# Editing a minibinder against a phage head-tail adaptor

The surface this binder covers is a patch of aromatic and aliphatic side chains, bordered by acidic residues and the target's N-terminus. It belongs to a phage head-tail adaptor from Butyribacter, and the binder is a helical miniprotein of 68 residues.

Target sequence: MEALNDILFLISEGEKKEDEDGFEVEVPGEELEVFCAVKSVRQSEFYNALRNNKKVVQVFKVAFDDYSGQNNVKYDEKLYKVERTYRTDEFYIELSCSEVE

Starting binder: QQHQQQEQEQREEIEALMASAARQIRFYRRRGREKFVAHIFEQFEEAARELGADVEEYMEELRREAAQ

Structure prediction before any mutation:
Amino acid sequence: MEALNDILFLISEGEKKEDEDGFEVEVPGEELEVFCAVKSVRQSEFYNALRNNKKVVQVFKVAFDDYSGQNNVKYDEKLYKVERTYRTDEFYIELSCSEVE
Amino acid sequence: QQHQQQEQEQREEIEALMASAARQIRFYRRRGREKFVAHIFEQFEEAARELGADVEEYMEELRREAAQ
Repeated sequence: MEALNDILFLISEGEKKEDEDGFEVEVPGEELEVFCAVKSVRQSEFYNALRNNKKVVQVFKVAFDDYSGQNNVKYDEKLYKVERTYRTDEFYIELSCSEVE
Repeated sequence: QQHQQQEQEQREEIEALMASAARQIRFYRRRGREKFVAHIFEQFEEAARELGADVEEYMEELRREAAQ
């Protein structure tokens, strides 16, 4: 049994606003805390992502119903970009992620 | 002596799985995700059976812990 024993934050899209002086300021999107399991990147997925100039470094498994298409996630205080998703079954979806530089 | 240690480790494993399952059940039940809750119960039952635990006893305990 692979339990969702870890925590992941799903990050909604941010907004771009102007401050009082007219300069552009980005307001970060809201964070939704969810359970996850941290998974190893499969060899085939790693090479497929490299073919598309993506370096997938981490896979997160979450409940399908918790995921609404967020493009960014945070794990252990590090930001990741969701490069690909794969629904493994009725209950779960895997998020293949690259690091945000 | 090794047999006692193996039984203790097995018991500790199933109890850790139960605590995790209970937390998730409480979380998802509160959010109305009853189908996923049922799935978590089924996963725990299978794990208990694979570990050779008293499935009926641990399922009753999980139901009680998840009701808190």

At the start, the binder's first helix lay against the target's Leu4, Asn5 and Phe35. The end of that helix and the following loop reached Asp65 and Asp66, while the second helix covered Met1, Ala63, Glu90, Phe91 and Tyr92. Every structure and binding outcome here was computed, and none was measured. In each round, a script made one or two edits to the running best.

## Round 1: S20P and R33E

The binder's Ser20, in the first helix, hydrogen-bonded to the target's Asn5. Its loop residue Arg33 bonded to the backbone of Asp65 and formed a salt bridge with Asp66. Together, S20P and R33E were predicted to be harmful and were dropped.

The variant could not be placed reliably on the target. Either edit could be responsible, since proline disrupts helices and glutamate would bring a negative charge near two aspartates.

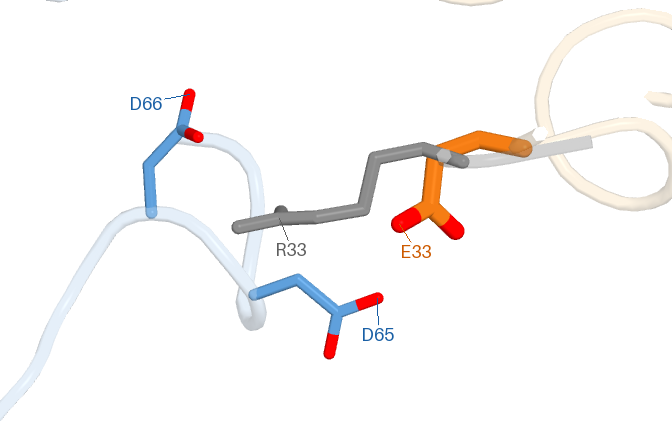
R33E beside the target's Asp65 and Asp66, with the old side chain in gray, the new one in orange and target residues in blue. Throughout, dashed lines are the polar contacts of just the one model drawn; a bond that most other predictions lack is treated as absent in the text.

## Round 2: Q24F and A47T

Gln24, in the binder's first helix, touched the target's Leu4 and Phe35 and hydrogen-bonded to the Leu4 backbone. Ala47, in the second helix, rested against Met1. Changing them to phenylalanine and threonine gave a predicted loss, so the starting design stayed.

The new contacts were uncertain. A rigid ring may fit poorly at position 24, or the branched threonine may have weakened its helix.

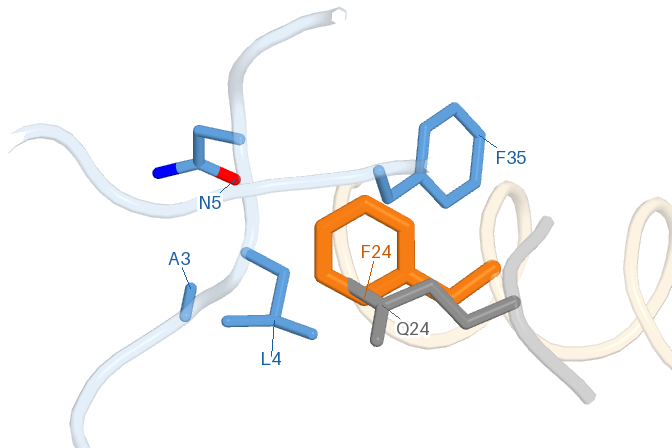
Q24F with the target's Ala3, Leu4, Asn5 and Phe35.

## Round 3: F36M and Q43E

In the binder's second helix, Phe36 sat against the target's Ala63, Phe91 and Tyr92, while Gln43 touched Met1 and hydrogen-bonded to Tyr92. F36M with Q43E was predicted to be neutral and was not kept. The modelled complex was too uncertain to show what either new side chain did.

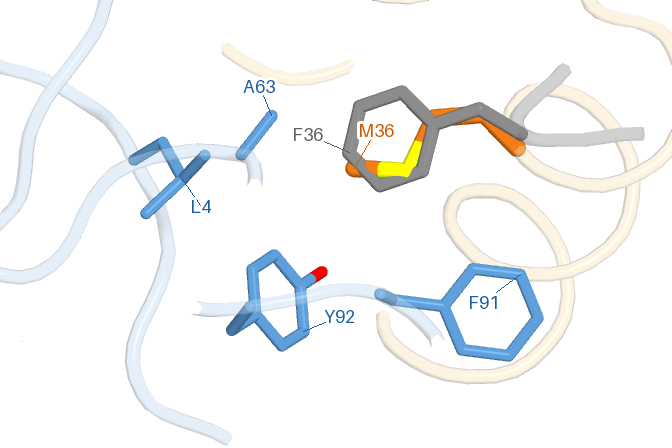
F36M among the target's Leu4, Ala63, Phe91 and Tyr92.

## Round 4: F36L and F44Y

F36L removed the binder's ring from that same cluster, and F44Y added a hydroxyl to a second-helix residue that only grazed the target's Met1. The pair was computed to make little difference, leaving the running best unchanged. No dependable binding geometry emerged to explain why.

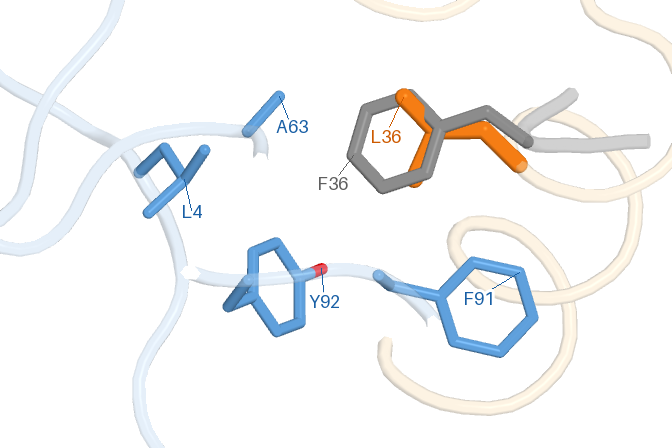
F36L with the target's Leu4, Ala63, Phe91 and Tyr92.

## Round 5: R33K and Q43E

R33K changed the binder's link to the target's Asp65 and Asp66, while Q43E put a charge on the residue facing Met1 and Tyr92. The edits were predicted to be harmless but offered no gain, and were set aside.

Lys33 made no lasting contact, whereas Glu43 touched both Met1 and Tyr92 and retained the hydrogen bond. Elsewhere, the binder's Arg23 gained a hydrogen bond to Asn5 and its His39 lost one to Tyr92. These changes may have offset one another.

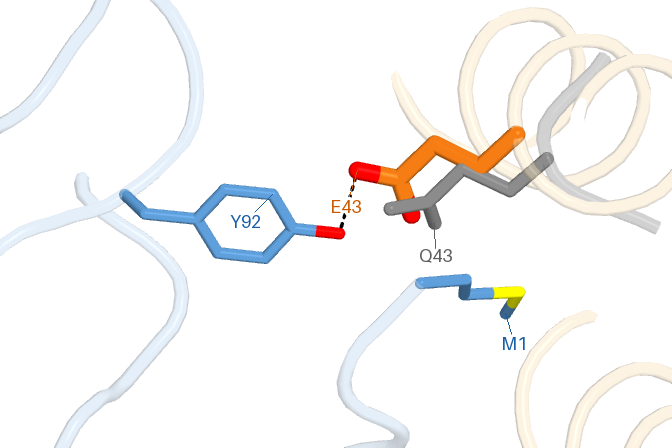
Q43E beside the target's Met1 and Tyr92.

## Round 6: F44I

The binder's Phe44, with its glancing contact to the target's Met1, became isoleucine. This was neither superior nor inferior by the score, and was not adopted. The variant's placement was unreliable, though the result fits a phenylalanine that contributed little.

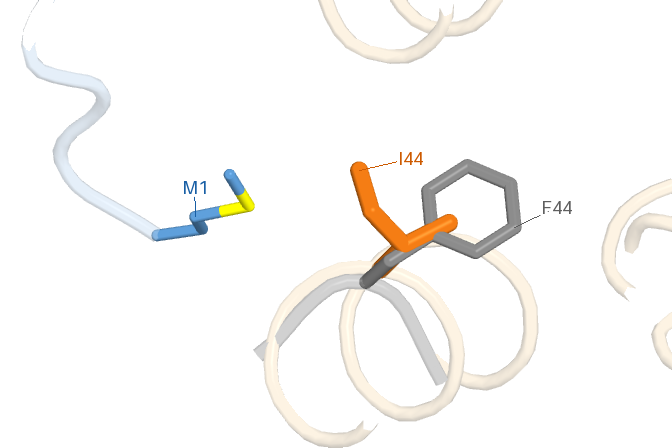
F44I near the target's Met1.

## Round 7: K35V and A47L

Lys35, in the binder's second helix, lay against the target's Glu90 and Phe91 and formed a salt bridge with the former. It became valine, and Ala47, facing Met1, became leucine. The predicted effect was neutral, and the starting design remained. Valine cannot form a salt bridge, but without a trustworthy model it was unclear whether anything compensated.

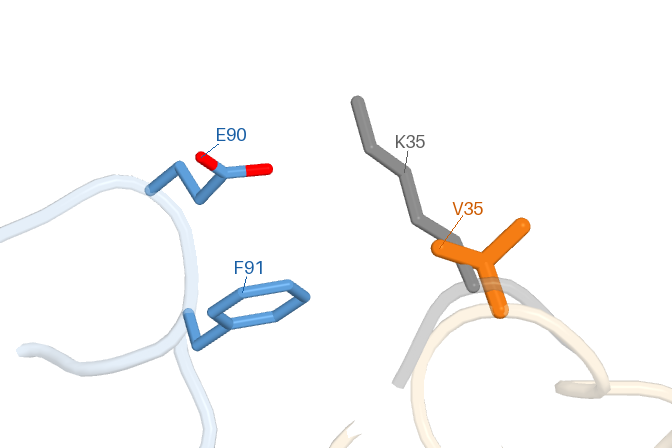
K35V beside the target's Glu90 and Phe91.

## Round 8: Q24L and F27H

The binder's Gln24 and Phe27 both met the target's Phe35 from the first helix, with Gln24 also touching Leu4 and bonding to its backbone. Q24L with F27H was computed to be favorable and became the running best.

Leu24 lay against Leu4 and Phe35, His27 kept the Phe35 contact, and the binder's Arg23 joined them on that ring. The hydrogen bond to Leu4 disappeared, as did Arg33's hydrogen bond and salt bridge to the aspartates and His39's bond to Tyr92. Leucine plausibly suits this greasy spot better than glutamine, although neither edit was tested alone.

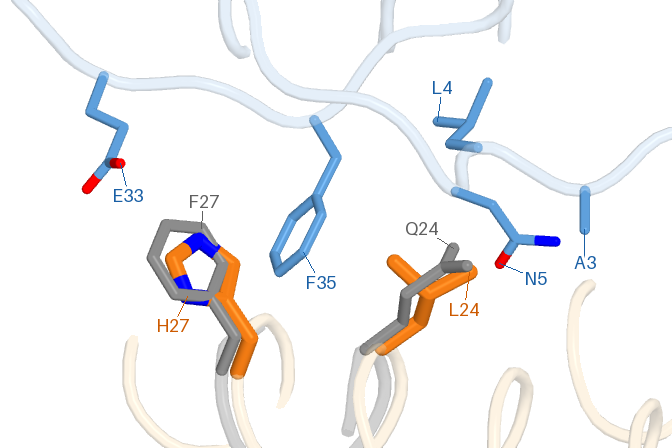
Q24L and F27H with the target's Ala3, Leu4, Asn5, Glu33 and Phe35.

## Round 9: F36M and E56P

F36M replaced the binder's ring against the target's Ala63, Phe91 and Tyr92. E56P changed a third-helix residue with no regular partner on the target. The combination was predicted to be deleterious and was discarded.

Its binding arrangement was unresolved. Proline may have disturbed the fold, and the loss of aromatic packing may also have mattered.

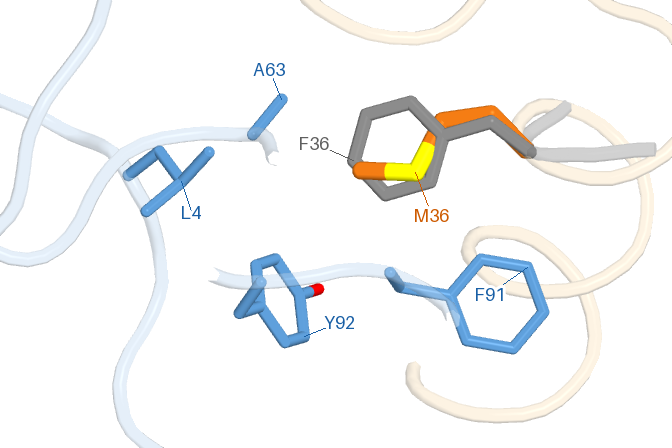
F36M facing the target's Leu4, Ala63, Phe91 and Tyr92.

## Round 10: R31K and H39V

The binder's Arg31, in the first helix, had no consistent target contact, whereas its His39, in the second, leaned on Phe91 and Tyr92. R31K with H39V brought a large predicted loss and was rejected.

The variant's own contacts could not be established. H39V is the likelier cause, since valine is shorter than histidine, lacks a flat ring and is a poor helix former, but R31K cannot be excluded.

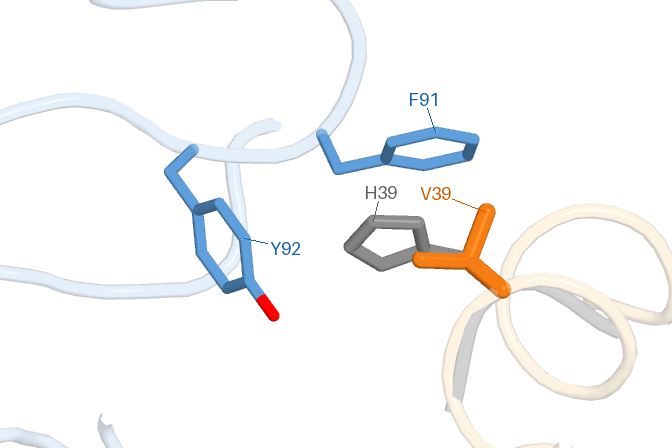
H39V, laid onto the earlier design's pose, with the target's Phe91 and Tyr92.

## Round 11: K35R and Q43E

The binder's Lys35, which touched the target's Phe91 and paired with Glu90, became arginine. Its Gln43, which touched Met1 and bonded to Tyr92, became glutamate. The result was far superior by the score, and both edits were carried forward.

Arg35 kept the salt bridge without lysine's packing contacts. Glu43 kept glutamine's contacts and also settled against Tyr92. Arginine can pair with a carboxylate through two nitrogens, and glutamate is a good acceptor for a tyrosine hydroxyl, so either could have helped. Q43E had appeared in two neutral pairs, which suggests that any benefit depended on the accompanying residues.

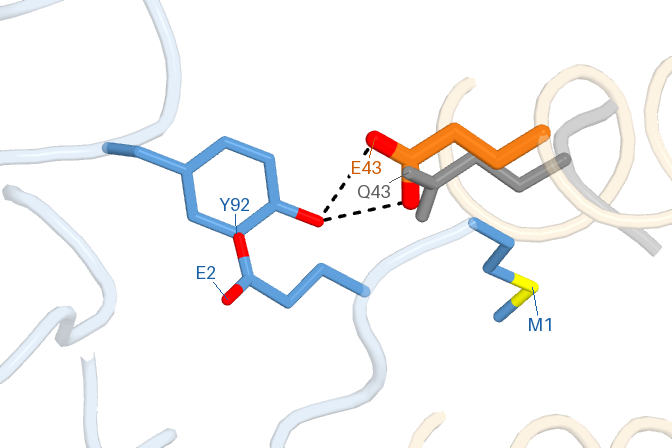
Q43E with the target's Met1, Glu2 and Tyr92.

## Round 12: E7Q

Glu7, early in the binder's first helix, had no stable contact with the target. Removing its charge with E7Q was predicted to be neutral, and the edit was not kept. Gln7 also stayed off the interface, which probably explains the result.

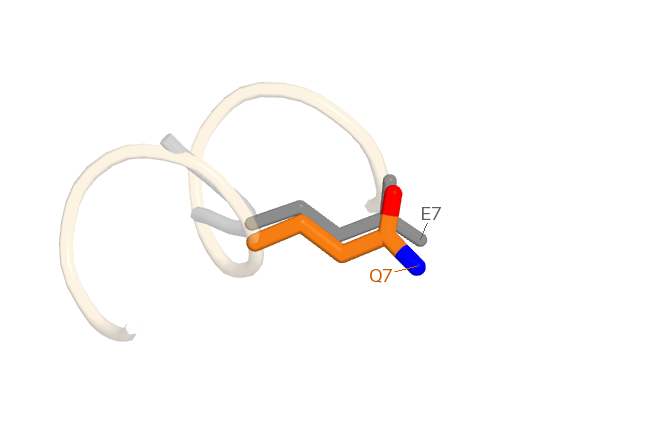
E7Q, with no target residue close enough to draw.

## Round 13: H3S and Q8E

H3S and Q8E altered two more residues near the binder's N-terminus, neither of which engaged the target. They were predicted to be harmless, with no gain to displace the running best. Ser3 and Glu8 found no partners either, suggesting that this end of the helix matters little to recognition.

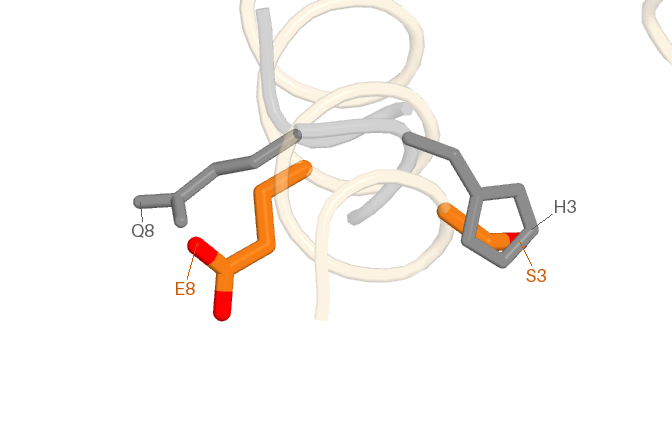
H3S and Q8E, with no target residue within drawing range.

## Round 14: H27L and F36M

The binder's His27 touched the target's Phe35, and its Phe36 met Ala63, Phe91 and Tyr92. Exchanging these rings for leucine and methionine was computed to be strongly unfavorable, so both rings stayed.

Leu27 still reached Phe35, while Met36 kept Phe91 and Tyr92 but lost Ala63. Flat rings may fit these surfaces better. However, F36M was never tested alone and had been part of a neutral pair on the starting design, so its share of the loss is uncertain.

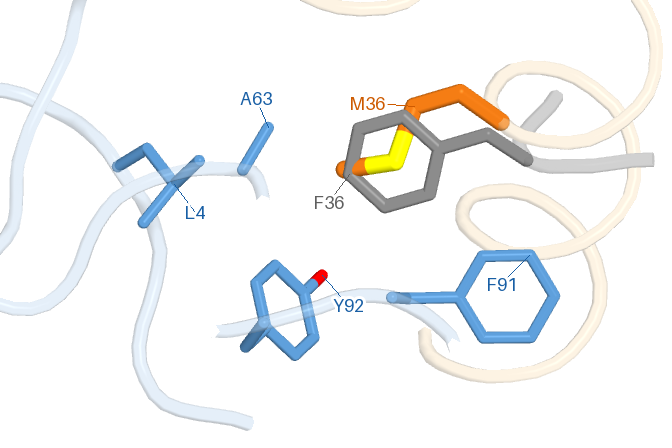
F36M alongside the target's Leu4, Ala63, Phe91 and Tyr92.

## Round 15: F44Y

The binder's Phe44, still only brushing the target's Met1, became tyrosine with no accompanying edit. This was predicted to be beneficial and gave a new running best.

Tyr44 now rested against Met1, and the binder's Ala47 regained its contact there. The hydroxyl may help seat the ring at a partly exposed edge. F44Y had shown no gain in round 4, perhaps because F36L masked it or because it needed the edits adopted since.

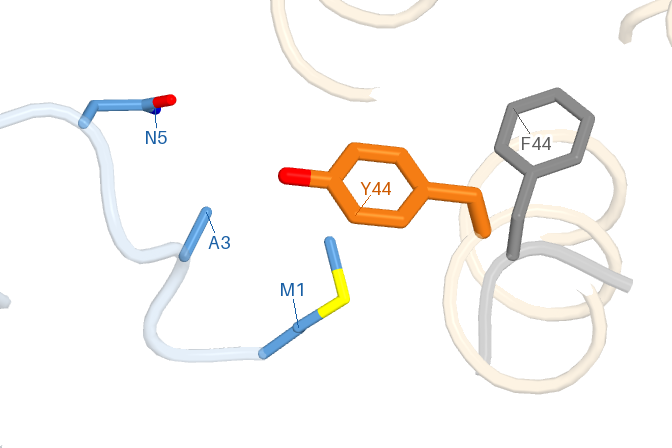
F44Y with the target's Met1, Ala3 and Asn5.

## Round 16: E12R

E12R reversed the charge of a residue in the binder's first helix that had no sustained target contact. The computed outcome was essentially unchanged, and the edit was left behind. Arg12 did not engage the target either, so charge here probably matters little.

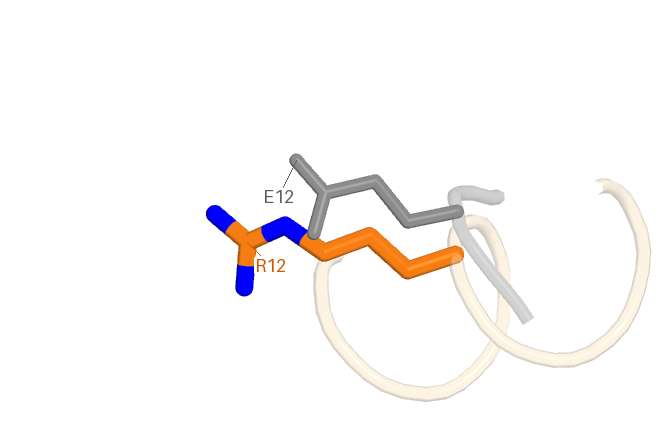
E12R, with no target residue near enough to show.

## Round 17: R35H and E43D

The binder's Arg35 formed the salt bridge to the target's Glu90, and its Glu43 touched and hydrogen-bonded to Tyr92. R35H with E43D was predicted to be very harmful and was dropped.

His35 hydrogen-bonded to Glu90 and touched Phe91, but made no salt bridge. Asp43 touched Met1 and lost Tyr92, although the binder's His39 gained a hydrogen bond to that tyrosine. Both replacements are shorter, and histidine is usually uncharged, so lost reach and charge are plausible causes.

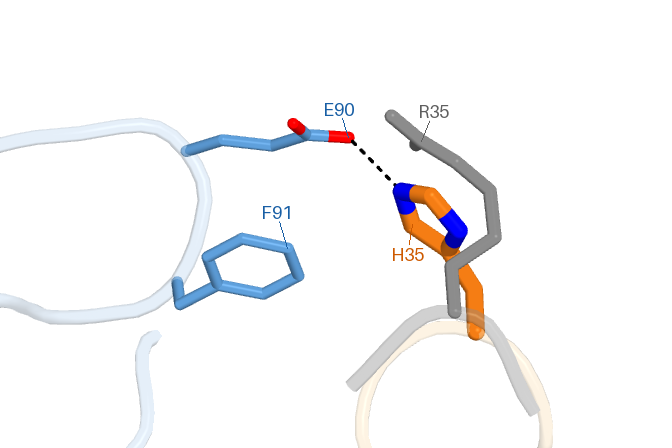
R35H beside the target's Glu90 and Phe91.

## Round 18: L24V and E65L

The binder's Leu24 sat against the target's Leu4 and Phe35, while its Glu65, in the third helix, lay outside the interface. L24V with E65L was far inferior by the score, and the running best stood.

Val24 retained both partners, and Leu65 found none. Elsewhere in the binder, Ser20 lost its bond to Asn5, Arg23 left Phe35, and Tyr44 moved from Met1 to Ala3. Its Leu17 and Phe36 picked up the target's Met1 and Leu4, respectively. The shorter valine may have shifted the binder across the site, though an effect of E65L remains possible.

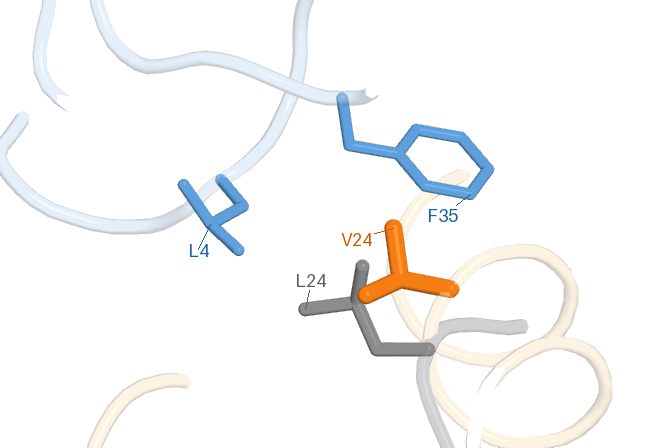
L24V with the target's Leu4 and Phe35.

## The final design: Q24L, F27H, K35R, Q43E and F44Y

The overall best was the design from round 15. It was far superior to the start by the score, and its interface was predicted with confidence.

Final binder: QQHQQQEQEQREEIEALMASAARLIRHYRRRGRERFVAHIFEEYEEAARELGADVEEYMEELRREAAQ

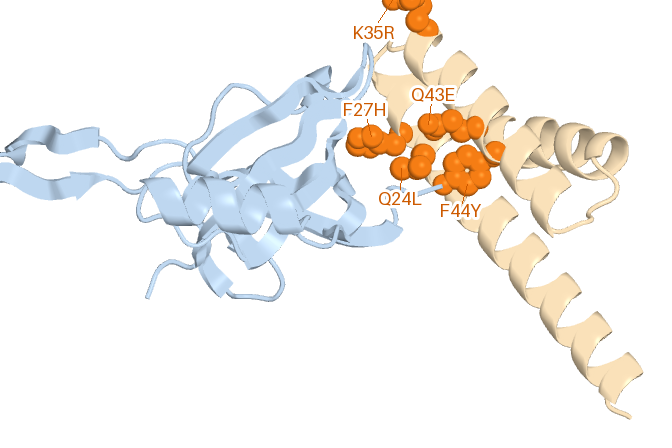
The whole final complex, with the target in pale blue, the binder in pale orange and the side chains that differ from the start as orange spheres.

## What this target wants from a binder

On the binder's first helix, the predictions favor leucine at 24 together with histidine at 27, covering the target's Leu4 and Phe35. Polar contacts flank them in the final model: the binder's Ser20 and Arg23 bond to Asn5, its Tyr28 bonds to Asp66, and its loop residue Arg33 pairs with Asp65.

On the second helix, they favor rings at 36 and 39, phenylalanine and histidine, against the target's Phe91 and Tyr92. They also favor long, charged side chains on either side, with arginine at 35 reaching Glu90 and glutamate at 43 reaching Tyr92. Tyrosine at 44 covers Met1 alongside alanine at 47, and it was the only predicted gain traced to a single edit.

The predictions argue against shortening the side chains at 24, 35, 39 and 43 of this design, replacing the rings at 27 and 36, placing an acid opposite the target's aspartates, or putting proline in a helix. Those warnings all come from paired edits, so each is less certain for any one position. Polar edits early in the first helix, away from the target, were computed to make little difference.